The target is an IscR-family DNA-binding transcriptional regulator from Mycoplasmatota.

Target sequence: MKNITYKNTNTKTKHCFSDFISLIHILTILGHKKQAMSSAEIGKNVDINPVKVREILRTLDETNWIKKTRGRDGGYQLAVNLSEIKLSKLLDLLNLNLINNSWFSGMQNSNCIISKNIQAVEQELITSLNNLIYLELSRKNLAQFESEILKKGQANE

Starting minibinder sequence: SAERRRRTIEFQESLKLLAERMLRQKKSKKSEAALAELRAFMAPEIEAGPVKDFKALQAKLASILRKGGLKETEVEGFKEFFRTIAKMFLGVDV

Predicted starting complex, target first:
Amino acid sequence: MKNITYKNTNTKTKHCFSDFISLIHILTILGHKKQAMSSAEIGKNVDINPVKVREILRTLDETNWIKKTRGRDGGYQLAVNLSEIKLSKLLDLLNLNLINNSWFSGMQNSNCIISKNIQAVEQELITSLNNLIYLELSRKNLAQFESEILKKGQANE
Amino acid sequence: SAERRRRTIEFQESLKLLAERMLRQKKSKKSEAALAELRAFMAPEIEAGPVKDFKALQAKLASILRKGGLKETEVEGFKEFFRTIAKMFLGVDV
């Protein structure tokens, strides 16, 4: 469960924040229900079409987290406890930084010291913030996340 | 103080975790070599106990990241992250 093969970067799928949220939702449901669910069943619960569900779950192929069973009663089942799944690992599997700024103001201005230099400073900030986000997520696992969800449900009774 | 020692170890482990991740995201021969250098440096560093020279540690980690092909903006972003968690975990101004 390490040694990502460097040469297998040819996949063009770019993931985004909604994929991260969907993956959390899918894995938490699988861990909570503790039984196999088809991609259609999962999609109904998370409001995502089954094709997208399968695409998101394919990011987990390098892990031992998911057991697939075939047949009429088959589906996806969690093969590990939610406590074994760190939130930061999901970012790694999705190759995702949550702050992904593709637009910059002030660019290559030739005359203004602010406009000339702001992009570099913004990149420094974004790197620092992404590191802080990753660190915070590395302190959390999906069992803790599920616990917070259940507490919220009780408070909203 | 056992509590301060524990927080210092957590600080150093957090630095290792994020420096490793930044190098893994580069996916190159340079970053793989730098990742090995990082691990070889950090393991005995953490085992030796509380860091005393924070600026020297920061400079060493920045050097490894540069060898791994990180851009200067990324290296400076890591140094800012370093400063932030030194303050958060240890109350140290770097």

All structures and effects on binding described here are computed predictions, not measurements.

## Mutant 1: M22W

Is the binder's M22W mutant predicted to bind the target more tightly than the starting design?

Result: No, predicted binding is weaker. On binder helix 1, M22 only grazes target T127 and N131, and with tryptophan there the binder has no reliable placement. The bulky ring probably does not fit.

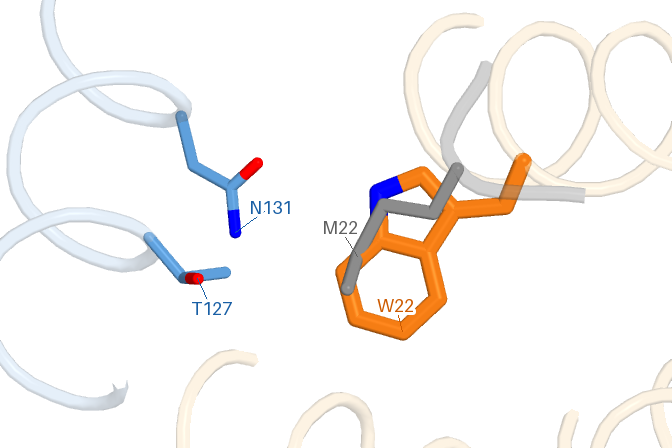
M22W near target T127 and N131, with the old side chain gray, the new one orange and target residues blue. Throughout, dashed lines are the polar contacts of just the one model drawn; the text goes by what most predictions agree on, which may be fewer bonds.

## Mutant 2: E76N

Is E76N expected to enhance affinity, reduce it or leave it unchanged?

Result: It greatly enhances predicted affinity and is carried forward. On binder helix 4, E76 lies against target E124. Asparagine keeps that contact and adds a hydrogen bond, while the backbone of binder F81 gains one to target S128. Replacing an acid with a neutral amide probably also relieves repulsion.

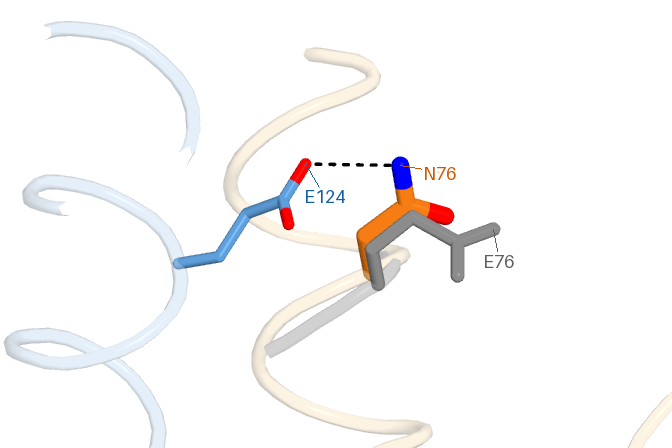
E76N beside target E124.

## Mutant 3: L18Q and R24E

Is the mutant with L18Q and R24E an improvement over the best design so far?

Result: No, it is a large step backward in predicted binding. On helix 1, binder L18 rests against target N131, Y134 and L135, and binder R24 forms a salt bridge with target D92. The mutant cannot be placed with confidence. Lost hydrophobic packing, repulsion from D92, or both could be responsible.

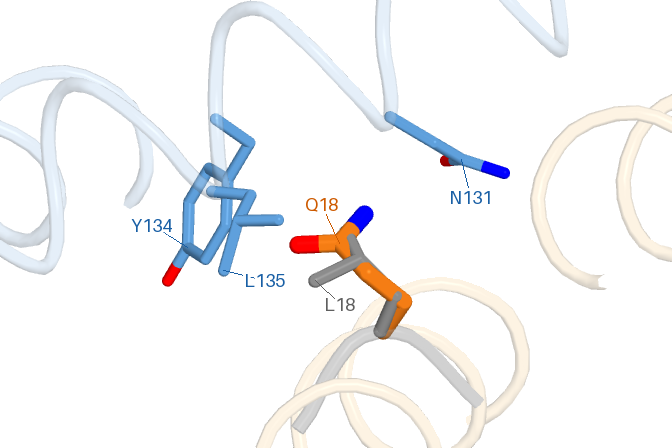
L18Q beside target N131, Y134 and L135.

## Mutant 4: S14V

Does S14V make the binder stickier to the target?

Result: No, it is predicted to be far less sticky. Both serine and valine at this helix 1 position touch target L135, but in the mutant binder L18 loses its contact with L135, and binder K27 comes near the like-charged target K12. The branched valine may nudge the helix out of position.

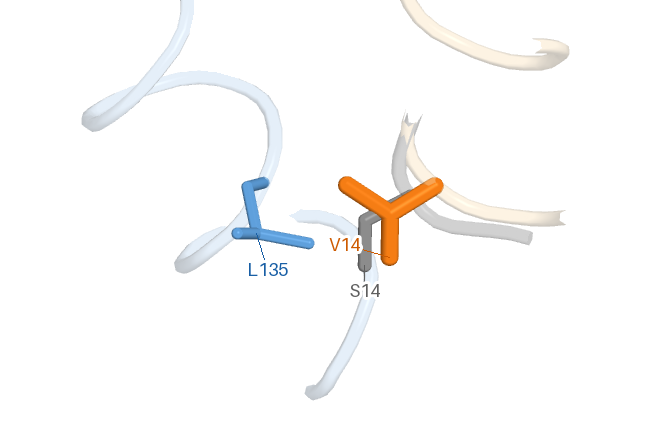
S14V beside target L135.

## Mutant 5: R21H

How does R21H rate as a change to binding?

Result: Very harmful, by prediction. From helix 1, binder R21 forms a salt bridge with target D92, hydrogen-bonds to target N97 and the L96 backbone, and leans on target Y134. Histidine manages only a hydrogen bond to D92 and the Y134 contact, probably lacking the reach and charge for the rest. A new hydrogen bond from binder R24 to Y134 does not compensate.

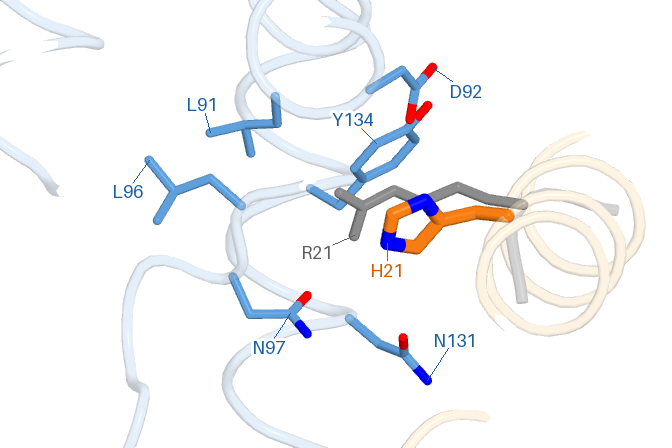
R21H among target L91, D92, L96, N97, N131 and Y134.

## Mutant 6: R4E

Is the R4E mutant expected to bind more tightly than the best design so far?

Result: Yes, predicted binding is tighter, and R4E is carried forward with E76N. Neither residue at this position early in helix 1 makes a lasting contact with the target, so the contacts do not explain the gain.

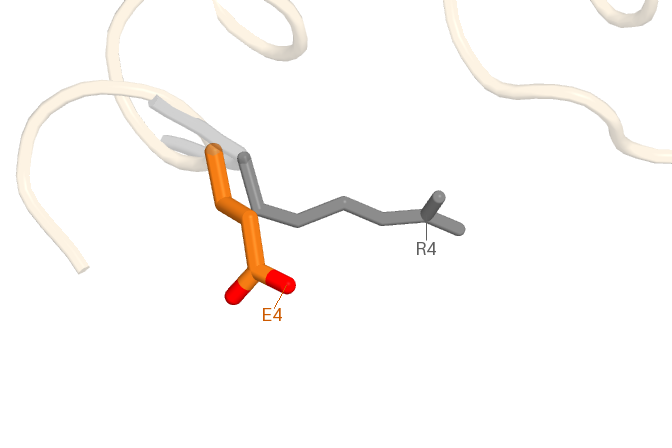
R4E, with no target residue close enough to be drawn.

## Mutant 7: M22Y and F89Q

Are M22Y and F89Q together affinity-enhancing, affinity-reducing or affinity-neutral?

Result: Strongly affinity-reducing, as modelled. Binder M22 brushes target T127 and N131, while binder F89, on helix 4, lies against target R139. The mutant has no dependable bound arrangement. As with M22W, an aromatic ring may crowd position 22, but this pair does not isolate either substitution.

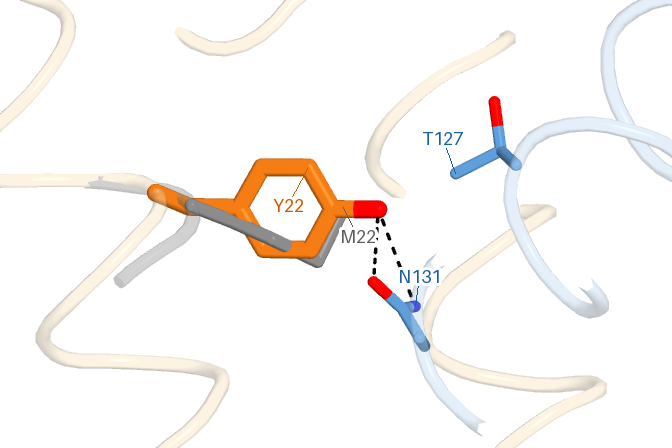
M22Y near target T127 and N131.

## Mutant 8: L18V and E80M

Does combining L18V and E80M improve on the best design so far?

Result: Yes, predicted binding improves, and both are carried forward. At binder position 18, valine keeps the contact with target N131 but gives up Y134 and L135. On helix 4, binder E80 touches only target S128, whereas methionine also reaches E124 and L125. Broader packing and one less acid near E124 may help, though neither substitution can take the credit alone.

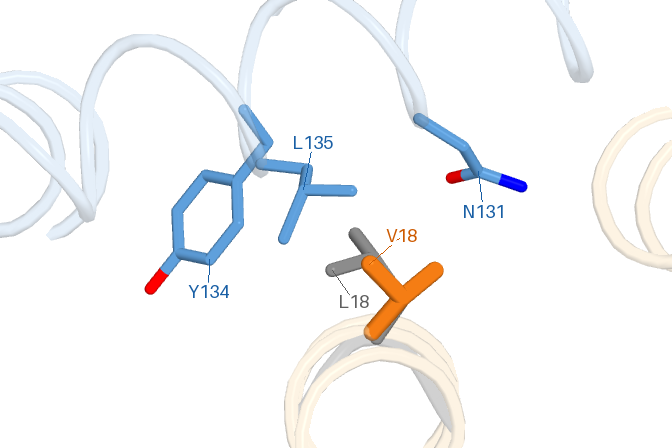
L18V beside target N131, Y134 and L135.

## Mutant 9: M22Q and A59D

Do M22Q and A59D make the binder stickier?

Result: No, it is predicted to be about equally sticky, and neither is kept. Binder Q22 replaces methionine's glancing contacts with a hydrogen bond to target N131, suggesting that a flexible polar side chain fits here. Binder position 59, on helix 3, has no persistent target contact before or after.

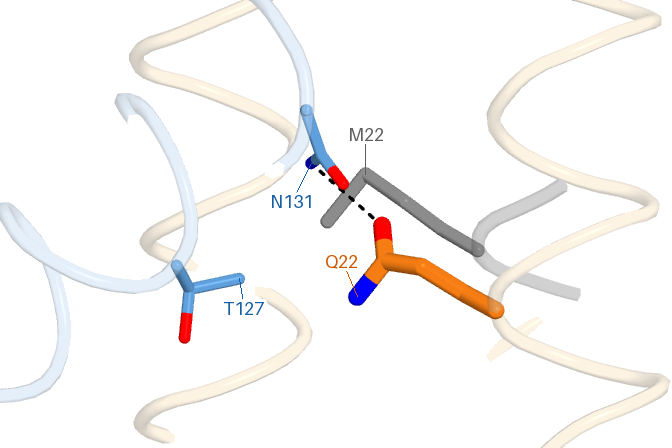
M22Q near target T127 and N131.

## Mutant 10: V18M

How should V18M be rated for binding?

Result: Harmful, according to the prediction. Methionine adds target Y134 to valine's contact with target N131, but binder R24 loses its hydrogen bond to Y134. The long side chain may disturb its neighbours, so an added contact need not be a gain.

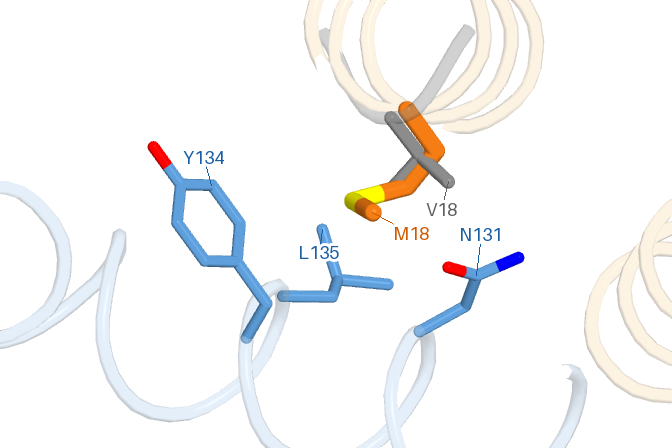
V18M beside target N131, Y134 and L135.

## Mutant 11: F89D

Is the F89D mutant predicted to bind more tightly than the best design so far?

Result: No, computed binding is essentially unchanged, and F89 stays. The binder's ring rests on target R139, whereas aspartate hardly reaches it and forms no salt bridge despite the opposite charge. The ring contact appears dispensable.

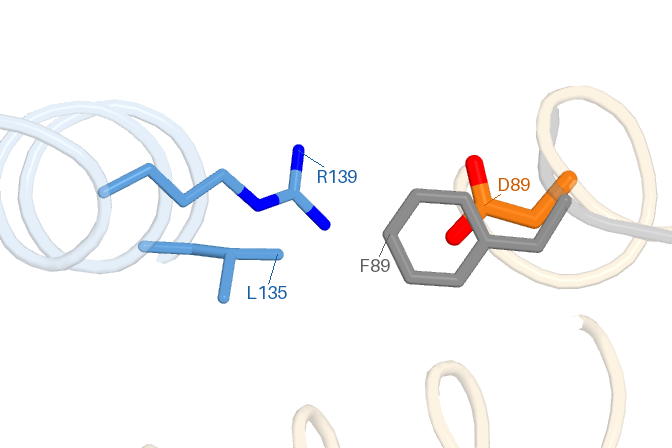
F89D near target L135 and R139.

## Mutant 12: R21G and F78A

Do R21G and F78A together raise affinity, lower it or leave it alone?

Result: They sharply lower predicted affinity. Glycine loses all of binder R21's bonds to target D92, L96 and N97, and only skims target Y134. On helix 4, binder position 78 grazes target T127 and N131 either way. Binder L17 and F81 also lose their packing against target Y134 and S128, respectively. Given R21H, the missing arginine is a likely cause, though F78A may contribute.

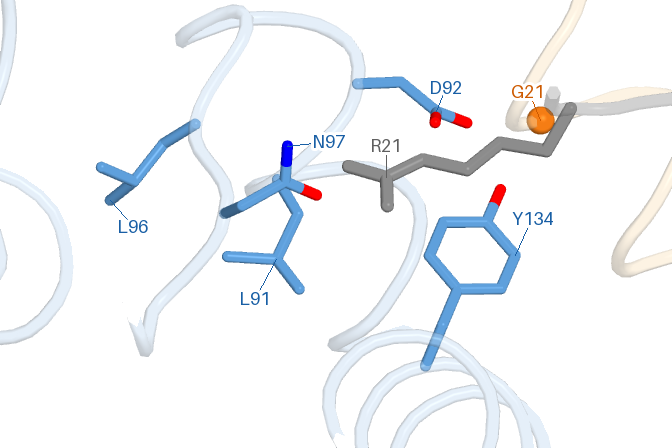
R21G among target L91, D92, L96, N97 and Y134.

## Mutant 13: F81S

Is F81S an improvement over the best design so far?

Result: No, predicted binding is on par, and F81 stays. On helix 4, its ring covers target S128, N131, L132 and L135. Serine trades that packing for added hydrogen bonds to S128 and N131. Binder M22 now settles against N131 and binder I85 against L132 and L135, while binder E10 loses its salt bridge to target R139. The gains and losses seem to cancel.

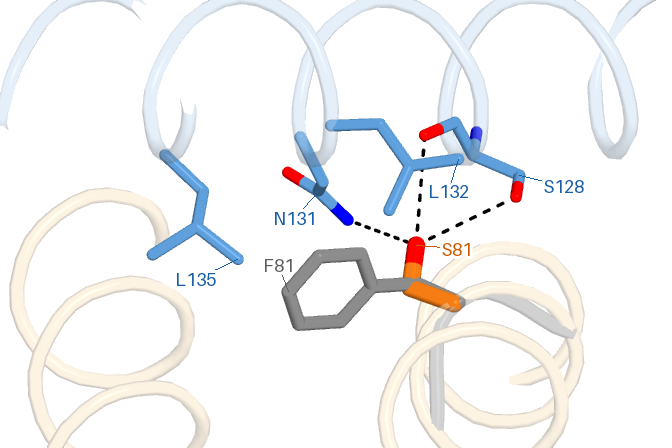
F81S beside target S128, N131, L132 and L135.

## Mutant 14: I85V

Does I85V make the binder stickier to the target?

Result: No, it is about equally sticky as modelled, so I85 stays. Both side chains at this helix 4 position make only faint contact with target L132 and L135. Binder F89 gains a contact with L135, perhaps offsetting the lost salt bridge between binder E10 and target R139.

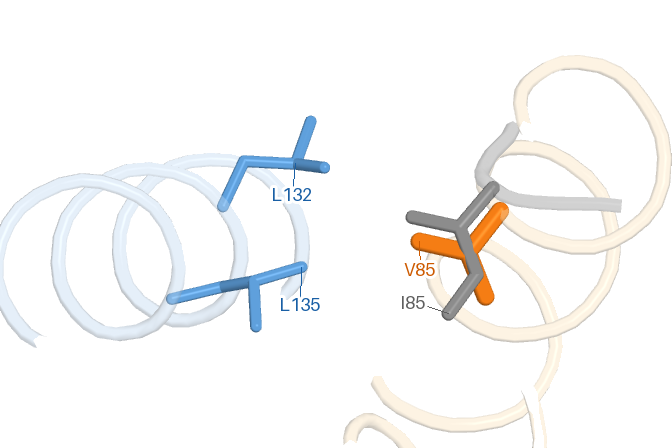
I85V near target L132 and L135.

## Mutant 15: A36K

How does A36K rate as a change to binding?

Result: Most likely neutral, by prediction, and it is not kept. Neither alanine nor lysine at this helix 2 position consistently touches the target, which probably explains why the added charge matters little.

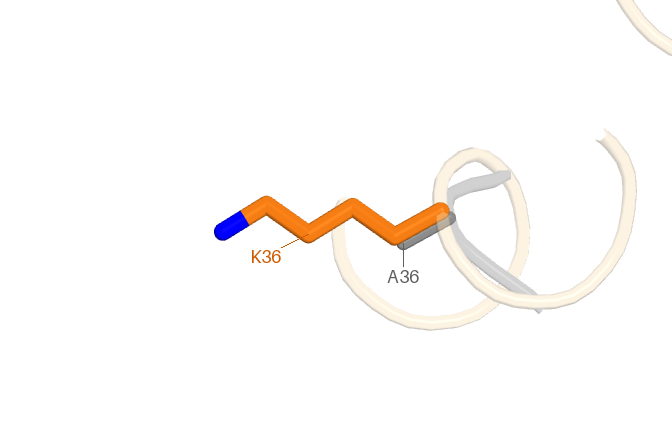
A36K, with no target residue near enough to show.

## Mutant 16: Q25M

Is the Q25M mutant expected to bind more tightly than the best design so far?

Result: No, predicted binding is much the same, and Q25 stays. On helix 1, the binder exchanges a hydrogen bond to target N97 for packing against target N95. This edge of the target's loop seems to accept either kind of contact.

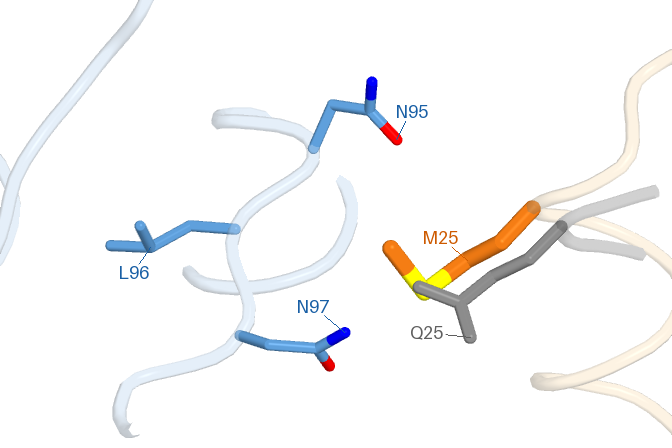
Q25M beside target N95, L96 and N97.

## Mutant 17: V18I

Is V18I affinity-enhancing, affinity-reducing or affinity-neutral?

Result: Affinity-neutral, as computed, so V18 stays. Isoleucine keeps valine's contact with target N131 and also reaches target Y134 and L135. Taken with V18M, this suggests that a compact, branched shape matters more here than extra contact.

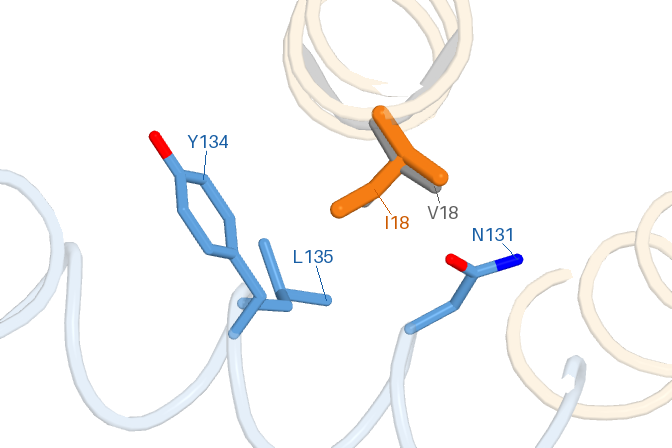
V18I beside target N131, Y134 and L135.

## The best design

Mutant 8 is the best overall. It carries R4E, L18V, E76N and E80M, has a confidently modelled interface, and is predicted to bind far better than the starting design.

Final sequence: SAEERRRTIEFQESLKLVAERMLRQKKSKKSEAALAELRAFMAPEIEAGPVKDFKALQAKLASILRKGGLKETEVNGFKMFFRTIAKMFLGVDV

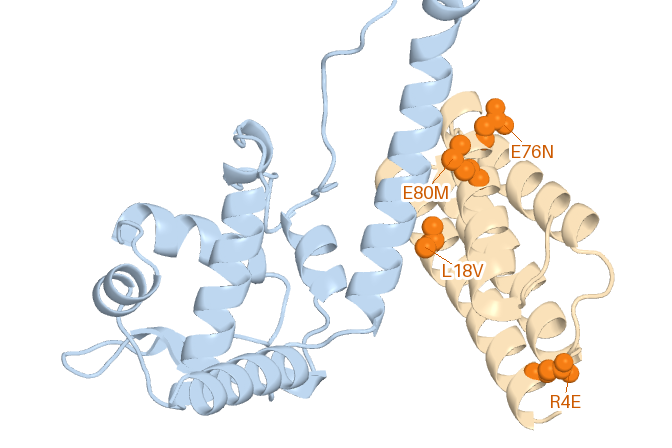
The final complex, with the target pale blue, the binder pale orange and side chains that differ from the start as orange spheres.

## What this target wants from a binder

The predictions favor a binder whose helices 1 and 4 lie along the target's helical surface from A120 to R139, with helix 1 also reaching target D92 and the nearby loop.

On helix 1, they favor arginine at position 21, linking target D92, L96, N97 and Y134, with binder R24 supporting it at D92 and Y134. Position 14 does better with a small serine than with valine, and position 18 suits valine or isoleucine.

On helix 4, they favor uncharged side chains facing target E124: a hydrogen-bonding asparagine at 76 and, less certainly because it is tested only alongside L18V, methionine at 80. Binder T73 and T84 add contacts but are untested. Position 81 accepts either an aromatic ring or a hydrogen-bonding serine.

Binder positions 25, 85 and 89 also tolerate change, and glutamate is preferred to arginine at position 4 for reasons the contacts do not reveal. The predictions argue against shortening binder R21, placing aromatic rings at 22, using valine at 14 or methionine at 18, and combining a polar residue at 18 with an acid at 24.